Antibody Fv variants against a bacterial GTPase

The target was a bacterial GTPase, or possibly one domain of it: MAASFREILMGLVEGVEGGAAATLMGMDGISVEQYMKAGGYDVETVGVEYGKVIDEIRKASSLLDLGSVEEVMVATAASDLLLRMATQDYYIAFVLSHGSNMGKARYLMRKAAEAASVELV

The starting Fv, numbered sequentially along each chain: VH: QVQLVQSGAEVKKPGASVKVSCKASGYTFTNYLMNWMRQAPGQGLEWMGWIKPYSGETTYADKFQGRVTFTLDTSISTAYMELSRLRSDDTAVYYCARGLYSSRHSILDYWGQGTLVTVSS VL: DVVMTQSPLSLPVTLGQPASISCRSSQSLLYRSLNNLLHWYLQKPGQSPQLLIYVASKRFSGVPDRFSGSGSGTDFTLKISRVEAEDVGVYYCMQNLHLPLTFGQGTKLEIK

Predicted structure:
Amino acid sequence: MAASFREILMGLVEGVEGGAAATLMGMDGISVEQYMKAGGYDVETVGVEYGKVIDEIRKASSLLDLGSVEEVMVATAASDLLLRMATQDYYIAFVLSHGSNMGKARYLMRKAAEAASVELV
Amino acid sequence: QVQLVQSGAEVKKPGASVKVSCKASGYTFTNYLMNWMRQAPGQGLEWMGWIKPYSGETTYADKFQGRVTFTLDTSISTAYMELSRLRSDDTAVYYCARGLYSSRHSILDYWGQGTLVTVSS
Amino acid sequence: DVVMTQSPLSLPVTLGQPASISCRSSQSLLYRSLNNLLHWYLQKPGQSPQLLIYVASKRFSGVPDRFSGSGSGTDFTLKISRVEAEDVGVYYCMQNLHLPLTFGQGTKLEIK
């Protein structure tokens, strides 16, 4: 029995102390699902902008013959962001408070991406 | 594997109502919008609206607002479209189609076989 | 509503020859400077529509590589490099950036 996309994102966000929001995004800029602990996050814009970043990293990885991109971590002064590919065309963006347990976050992101990939092309 | 199976053809008189069913299989029903379209004989396709199976939230095209009702029974993965106060120009093939969930960006990837509704006096 | 205008409306083609169908939208379909939310469908005789191309240029699963899509903004093209008998039917473009979702009028492809 596969969990719904909303259940997957909720489990991810609620499973990490400091988890704030998550979105499942297509590389085409289409938001599939999102979950926020509190309002005020524009997770669609985050997902669109970081989809562009993933695309640029893919170009660099290909140029350097490094294989497929699996995950990206971005640390900023305000927040940390994990990006993980669920399939070649879809990824999860996960926004966390600065200083969150990133080891746990990366583990849960891998599980979330695996679960989401069951229903994606 | 993904399959949408619709109820059979219907013949109705003006002023009556029709309820078309669309049974989904091969995927997690609550991960996708269910869209309804129609196609009058020899004419193009017209979008009628969608329902979000997880929440039951509906969006209707303005043309059908007030005459169409989308419902669902998640226990049997089935969506329904009811069109009331039928007129002869409602004669059409009615289709359900799933779309990957997004608030506005449904790509209609799999369609039902269509249901002919004939309205004649 | 976004108006989708297809050209031509009738397209007779000789087997094995290329075919090209144009779709113009009344508003830009470019979403957030990323992708164009323009999709192509084929409705074979007596069948429901089937997805061919999504987001202007990506082929849906199982679609032969003789089908390709291109375009940006308001102008889009579907190309078939070598028409086969199974390609007969009506081709529709559809946009899903703006509500309501709208389709082009259709292009009927026939073998001469």

Every structure here, and every gain, loss or lack of change in binding, was computed rather than measured.

Round 1 made the swap heavy L100R, and predicted affinity increased. The leucine, in CDR-H3, had rested against Y90 on a target strand. Arginine gave up that contact and hydrogen-bonded to the backbone of V121, the last residue of the target sequence. Its longer reach and polar tip probably offered something that a purely hydrophobic side chain could not. The swap became part of the baseline.

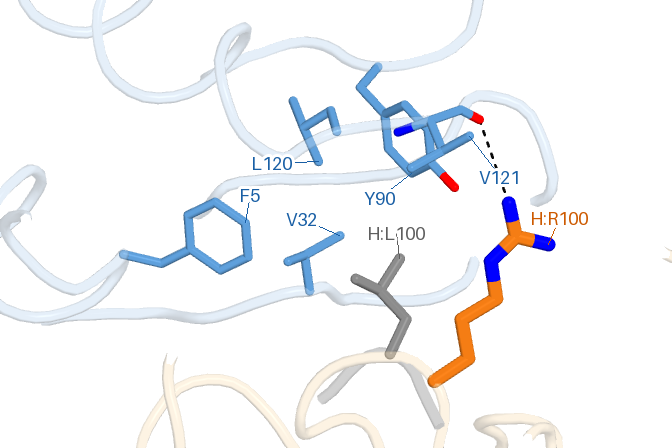
Heavy L100R, with the old side chain in gray, the new one in orange and target F5, V32, Y90, L120 and V121 in blue. Each close-up shows one of several predicted models, with close polar atoms joined by dashes; the text counts only contacts that most of the models share.

Round 2 tried heavy N31G + light R32Y, and computed binding went down sharply. Heavy N31, in CDR-H1, had lain against target S4 and F5 and hydrogen-bonded to the F5 backbone and to E119. Light R32, in CDR-L1, had touched target V48. The variant could not be placed reliably on the target. Glycine has no side chain to make the asparagine's bonds, but either swap could have caused the loss, and neither was kept.

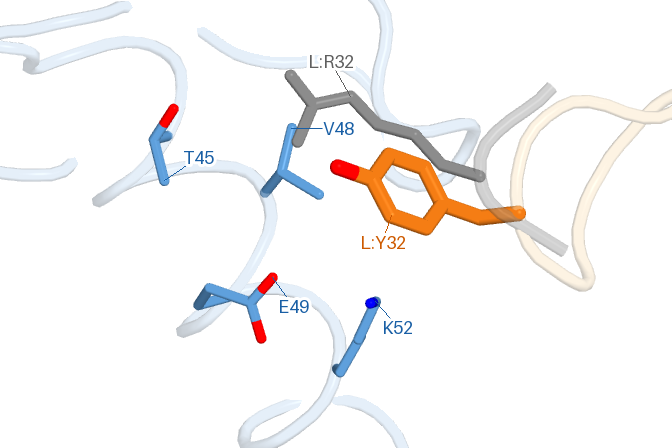
Light R32Y, overlaid on the earlier pose, beside target T45, V48, E49 and K52.

In round 3, heavy Y32R left predicted affinity about the same. This CDR-H1 tyrosine had leaned on target E119 and hydrogen-bonded to it, whereas arginine formed a salt bridge with E119 and a bond to its backbone. Elsewhere, heavy Y101 traded target F5 and L120 for I30, heavy S102 paired backbones with target V32, and light R32 met target T45. The gains and losses may have cancelled, and the baseline kept its tyrosine.

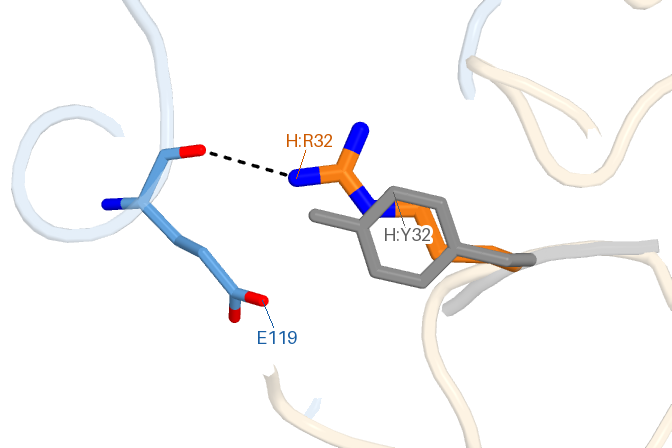
Heavy Y32R next to target E119.

Round 4 introduced heavy S102R, which was predicted to be severely damaging. The small CDR-H3 serine had hydrogen-bonded to the backbone of target V32, and no dependable complex emerged with arginine. A position so close to a target strand may have had no room for a long, charged side chain. Serine stayed.

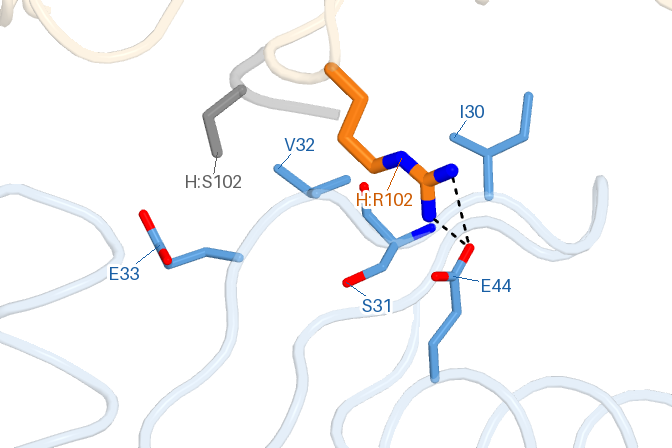
Heavy S102R with target I30, S31, V32, E33 and E44.

Round 5 combined heavy N31M + heavy Y54N, giving what was expected to be a much weaker binder. Methionine lacked the amide with which N31 had bonded to target F5 and E119, while asparagine in CDR-H2 removed the ring that had lain against target R6. Both losses were plausible causes, but the modelled placement was too uncertain to show new contacts. The pair was dropped.

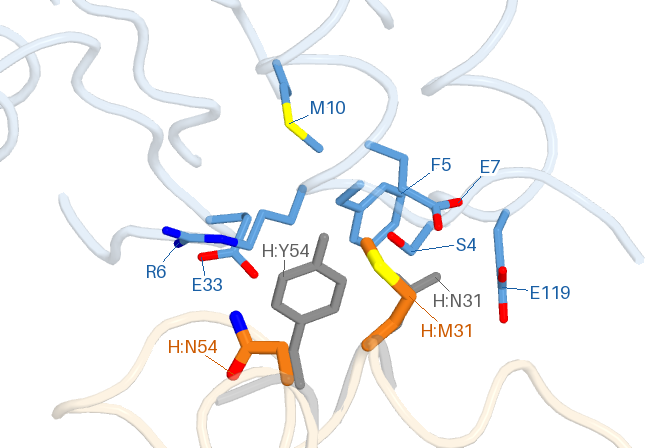
Heavy N31M + heavy Y54N, overlaid on the earlier pose, near target S4, F5, R6, E33 and E119.

In round 6, light L34Y was predicted to be tolerated, with no clear gain. The CDR-L1 leucine had touched target D28. Tyrosine kept that contact, spread across G29, V48 and K52, and hydrogen-bonded to the M27 backbone. Light R32 also gained a salt bridge with target E44 and light V55 reached target D28, but heavy Y101 lost target F5 and L120. The wider light-chain footprint may have come at the heavy chain's expense, and the baseline did not change.

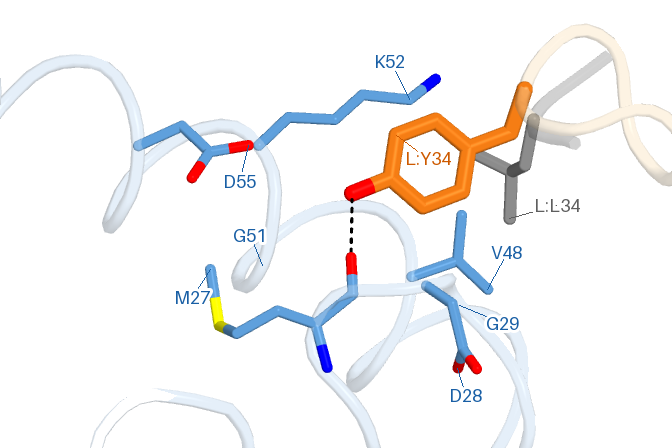
Light L34Y among target M27, D28, G29, V48 and K52, with the old binder overlaid on the new pose.

Round 7 tested heavy Y101G, which was predicted to improve binding. The CDR-H3 tyrosine had contacted target F5, V32, Y90 and L120 and bonded to the V121 backbone, while glycine only grazed I30, S31 and V32. Its neighbor heavy R100, however, gained a salt bridge with target D28 and settled against Y90. Heavy S102 exchanged its bond to target V32 for a backbone pairing with S31, heavy S103 lost its bond to S31, and heavy Y32 stopped leaning on target E119. Removing the ring probably gave the loop the space or flexibility to seat R100 better. The baseline now carried heavy L100R + heavy Y101G.

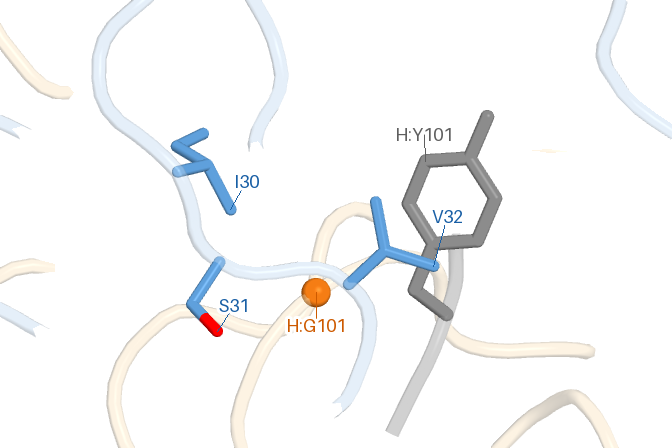
Heavy Y101G beside target I30, S31 and V32, with the old binder overlaid on the new pose.

Round 8 made the swap heavy N31F, and predicted affinity decreased steeply. Asparagine had fitted against target S4 and F5 and bonded to the F5 backbone, whereas phenylalanine yielded no trustworthy arrangement. This swap isolated the position, and suggested that a bulky, nonpolar ring could not replace a compact hydrogen-bonding group at the start of the target helix. N31 was retained.

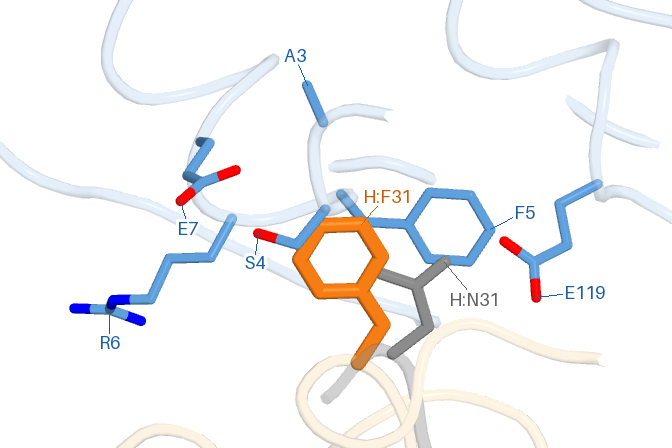
Heavy N31F, overlaid on the earlier pose, near target S4, F5, R6 and E119.

Round 9 tried heavy Y32E, which was predicted to impair binding greatly. Tyrosine had bonded to the backbone of target E119, but glutamate merely brushed F5. Contacts also disappeared between heavy R100 and target Y90, heavy S102 and target S31, and light V55 and target D28. Since both tyrosine and arginine had been accepted here, repulsion from the negative E119 was a likely cause. The swap was discarded.

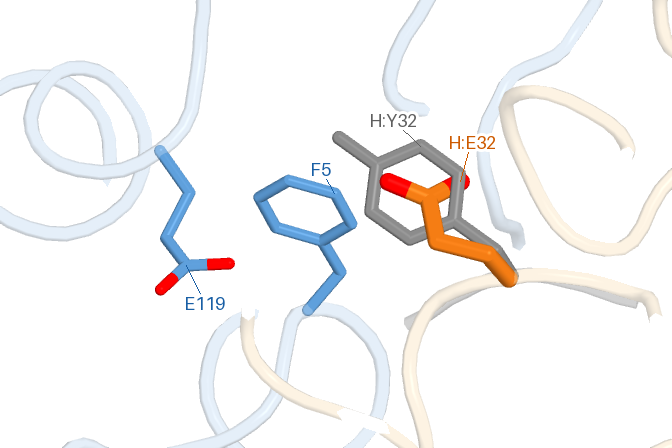
Heavy Y32E with target F5 and E119.

With heavy N31H + heavy Y54N in round 10, computed binding went far down. The original residues had covered target S4, F5 and R6, and the variant found no convincing position on the target. Histidine can form hydrogen bonds, though with a different shape from asparagine, but its effect could not be separated from the loss of the Y54 ring. The baseline stood.

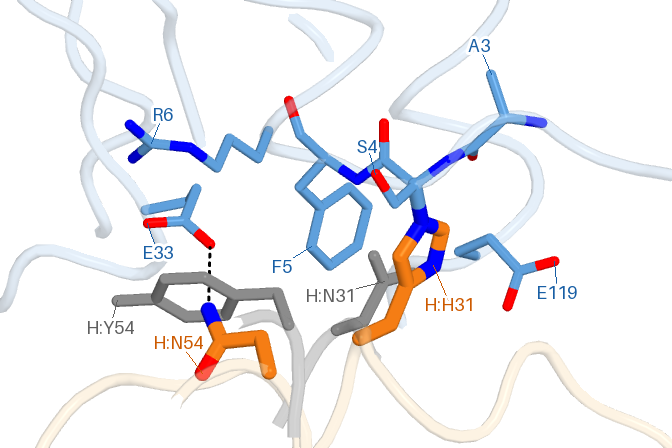
Heavy N31H + heavy Y54N near target S4, F5, R6, E33 and E119.

Round 11 introduced heavy T28R, and computed binding held roughly level. The CDR-H1 threonine had touched target S4 and E119, bonding to E119 through both backbone and side chain. Arginine lost the side-chain bond but kept the rest, adding a salt bridge with target E7, a bond to the A2 backbone and contact with A3. The cost of ordering a flexible side chain may have offset these additions. Threonine remained.

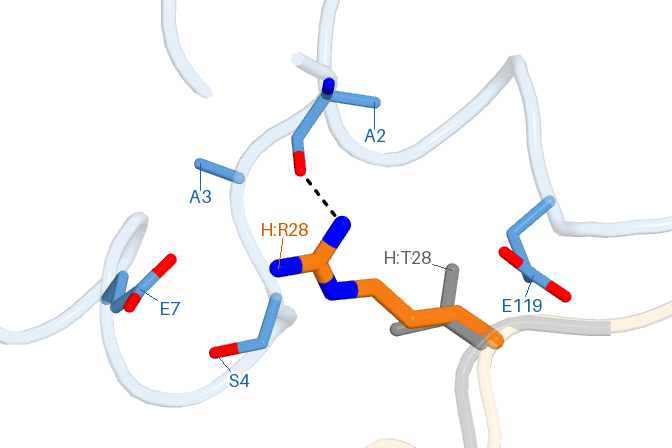
Heavy T28R with target A2, A3, S4, E7 and E119.

In round 12, light S33Q was predicted to make little difference. Serine and glutamine alike only skimmed target K52, so this CDR-L1 position probably lay too near the rim for the swap to matter. It was not carried forward.

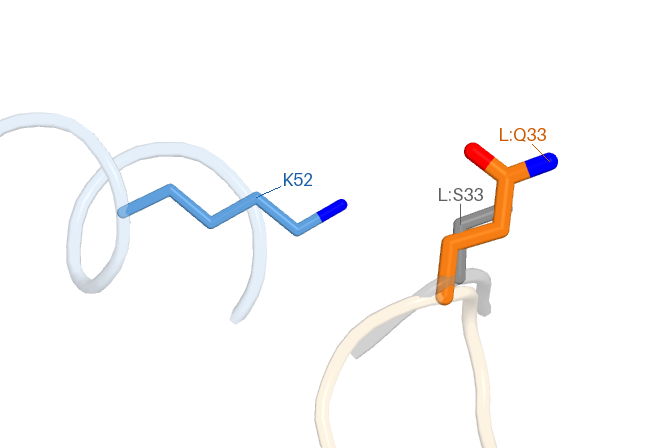
Light S33Q next to target K52.

Round 13 tested heavy N31W, and the variant was expected to be a far weaker binder. No reliable complex showed what replaced the asparagine's contacts with target S4 and F5. As with phenylalanine, the large ring probably crowded the site and forfeited the bond to the F5 backbone. The baseline was unchanged.

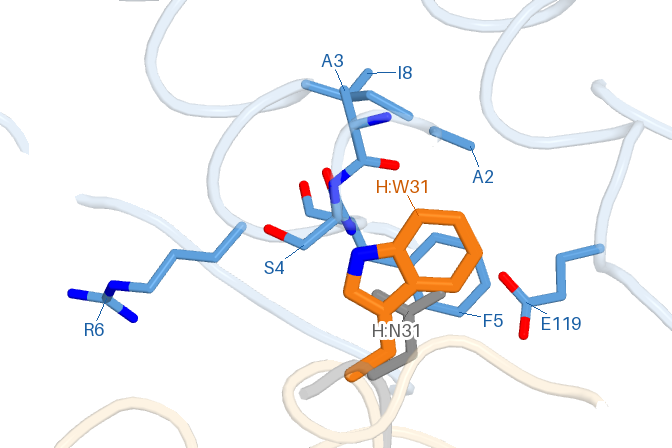
Heavy N31W, overlaid on the earlier pose, near target S4, F5, R6, I8 and E119.

Round 14 made the swap heavy Y54W, and predicted affinity decreased. Tyrosine had rested on target R6, while tryptophan held no consistent contact. Heavy S102 shifted its bond from target S31 to V32, light R32 gained a salt bridge with target D42, and light L34 met target V48, without making up the difference. An aromatic ring alone was apparently insufficient, perhaps because the larger indole fitted poorly beside R6. Y54 stayed.

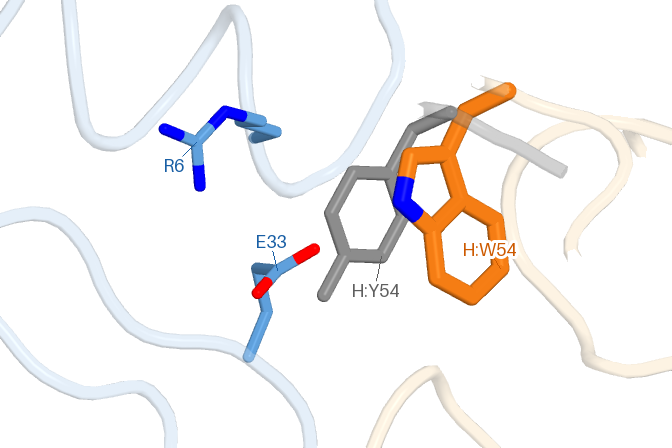
Heavy Y54W with target R6 and E33.

Round 15 combined heavy Y32R + light R32H, and computed binding went up. Heavy R32 preserved the tyrosine's bond to the target E119 backbone, adding a salt bridge with E119 and contact with F5. Light H32 kept the arginine's contact with target V48 and its backbone bond to K52, but let go of T45. In CDR-H3, R100 gained a bond to the target I30 backbone, heavy S102 traded target S31 for E33, and heavy S103 bonded to the S31 backbone. Charge pairing with E119 may have helped, but heavy Y32R alone had been neutral on an earlier baseline and light R32H was never tried alone, so neither could take the credit. Both were kept.

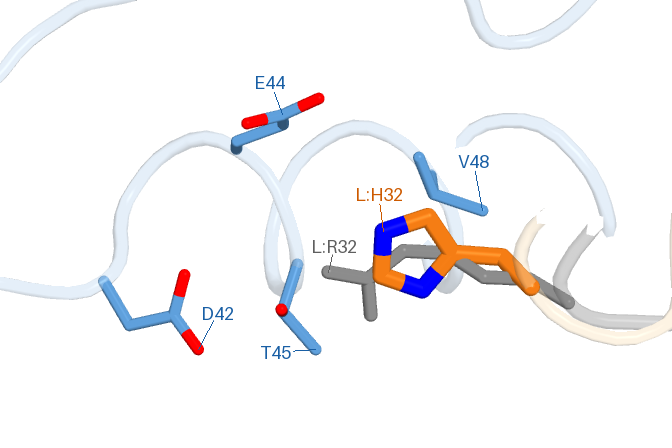
Light R32H beside target D42, E44, T45 and V48.

The best design overall carried heavy Y32R + heavy L100R + heavy Y101G + light R32H. It was expected to be a much stronger binder than the start, with moderate confidence in its modelled interface.

Its sequence: VH: QVQLVQSGAEVKKPGASVKVSCKASGYTFTNRLMNWMRQAPGQGLEWMGWIKPYSGETTYADKFQGRVTFTLDTSISTAYMELSRLRSDDTAVYYCARGRGSSRHSILDYWGQGTLVTVSS VL: DVVMTQSPLSLPVTLGQPASISCRSSQSLLYHSLNNLLHWYLQKPGQSPQLLIYVASKRFSGVPDRFSGSGSGTDFTLKISRVEAEDVGVYYCMQNLHLPLTFGQGTKLEIK

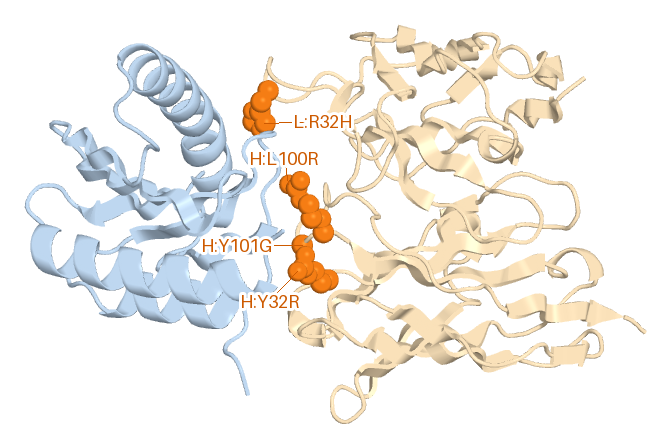
The whole final complex, with the target in pale blue, the binder in pale orange and the side chains that differ from the start as orange spheres.

For this target, the predictions favored a CDR-H1 that gripped target F5 and E119: threonine or arginine at heavy 28, a compact asparagine at heavy 31, and arginine or tyrosine at heavy 32. They preferred tyrosine at heavy 54, against target R6. In CDR-H3 they favored arginine at heavy 100, reaching target D28 and Y90, followed by glycine and then small serines that hydrogen-bonded along target S31 to E33.

Hydrophobic heavy I107 and light L37 covered target I30, light N35 and V55 met target D28, and light Y31 bonded to target E44, though none of these was varied. Light H32 and L34 lay along the target helix bearing V48 and K52.

The predictions argued against large rings at heavy 31, where every variant lacking asparagine fared poorly, and against negative charge at heavy 32, tryptophan at heavy 54 and arginine at heavy 102. Larger side chains at heavy 28 and light 34 added contacts without a clear increase in predicted affinity.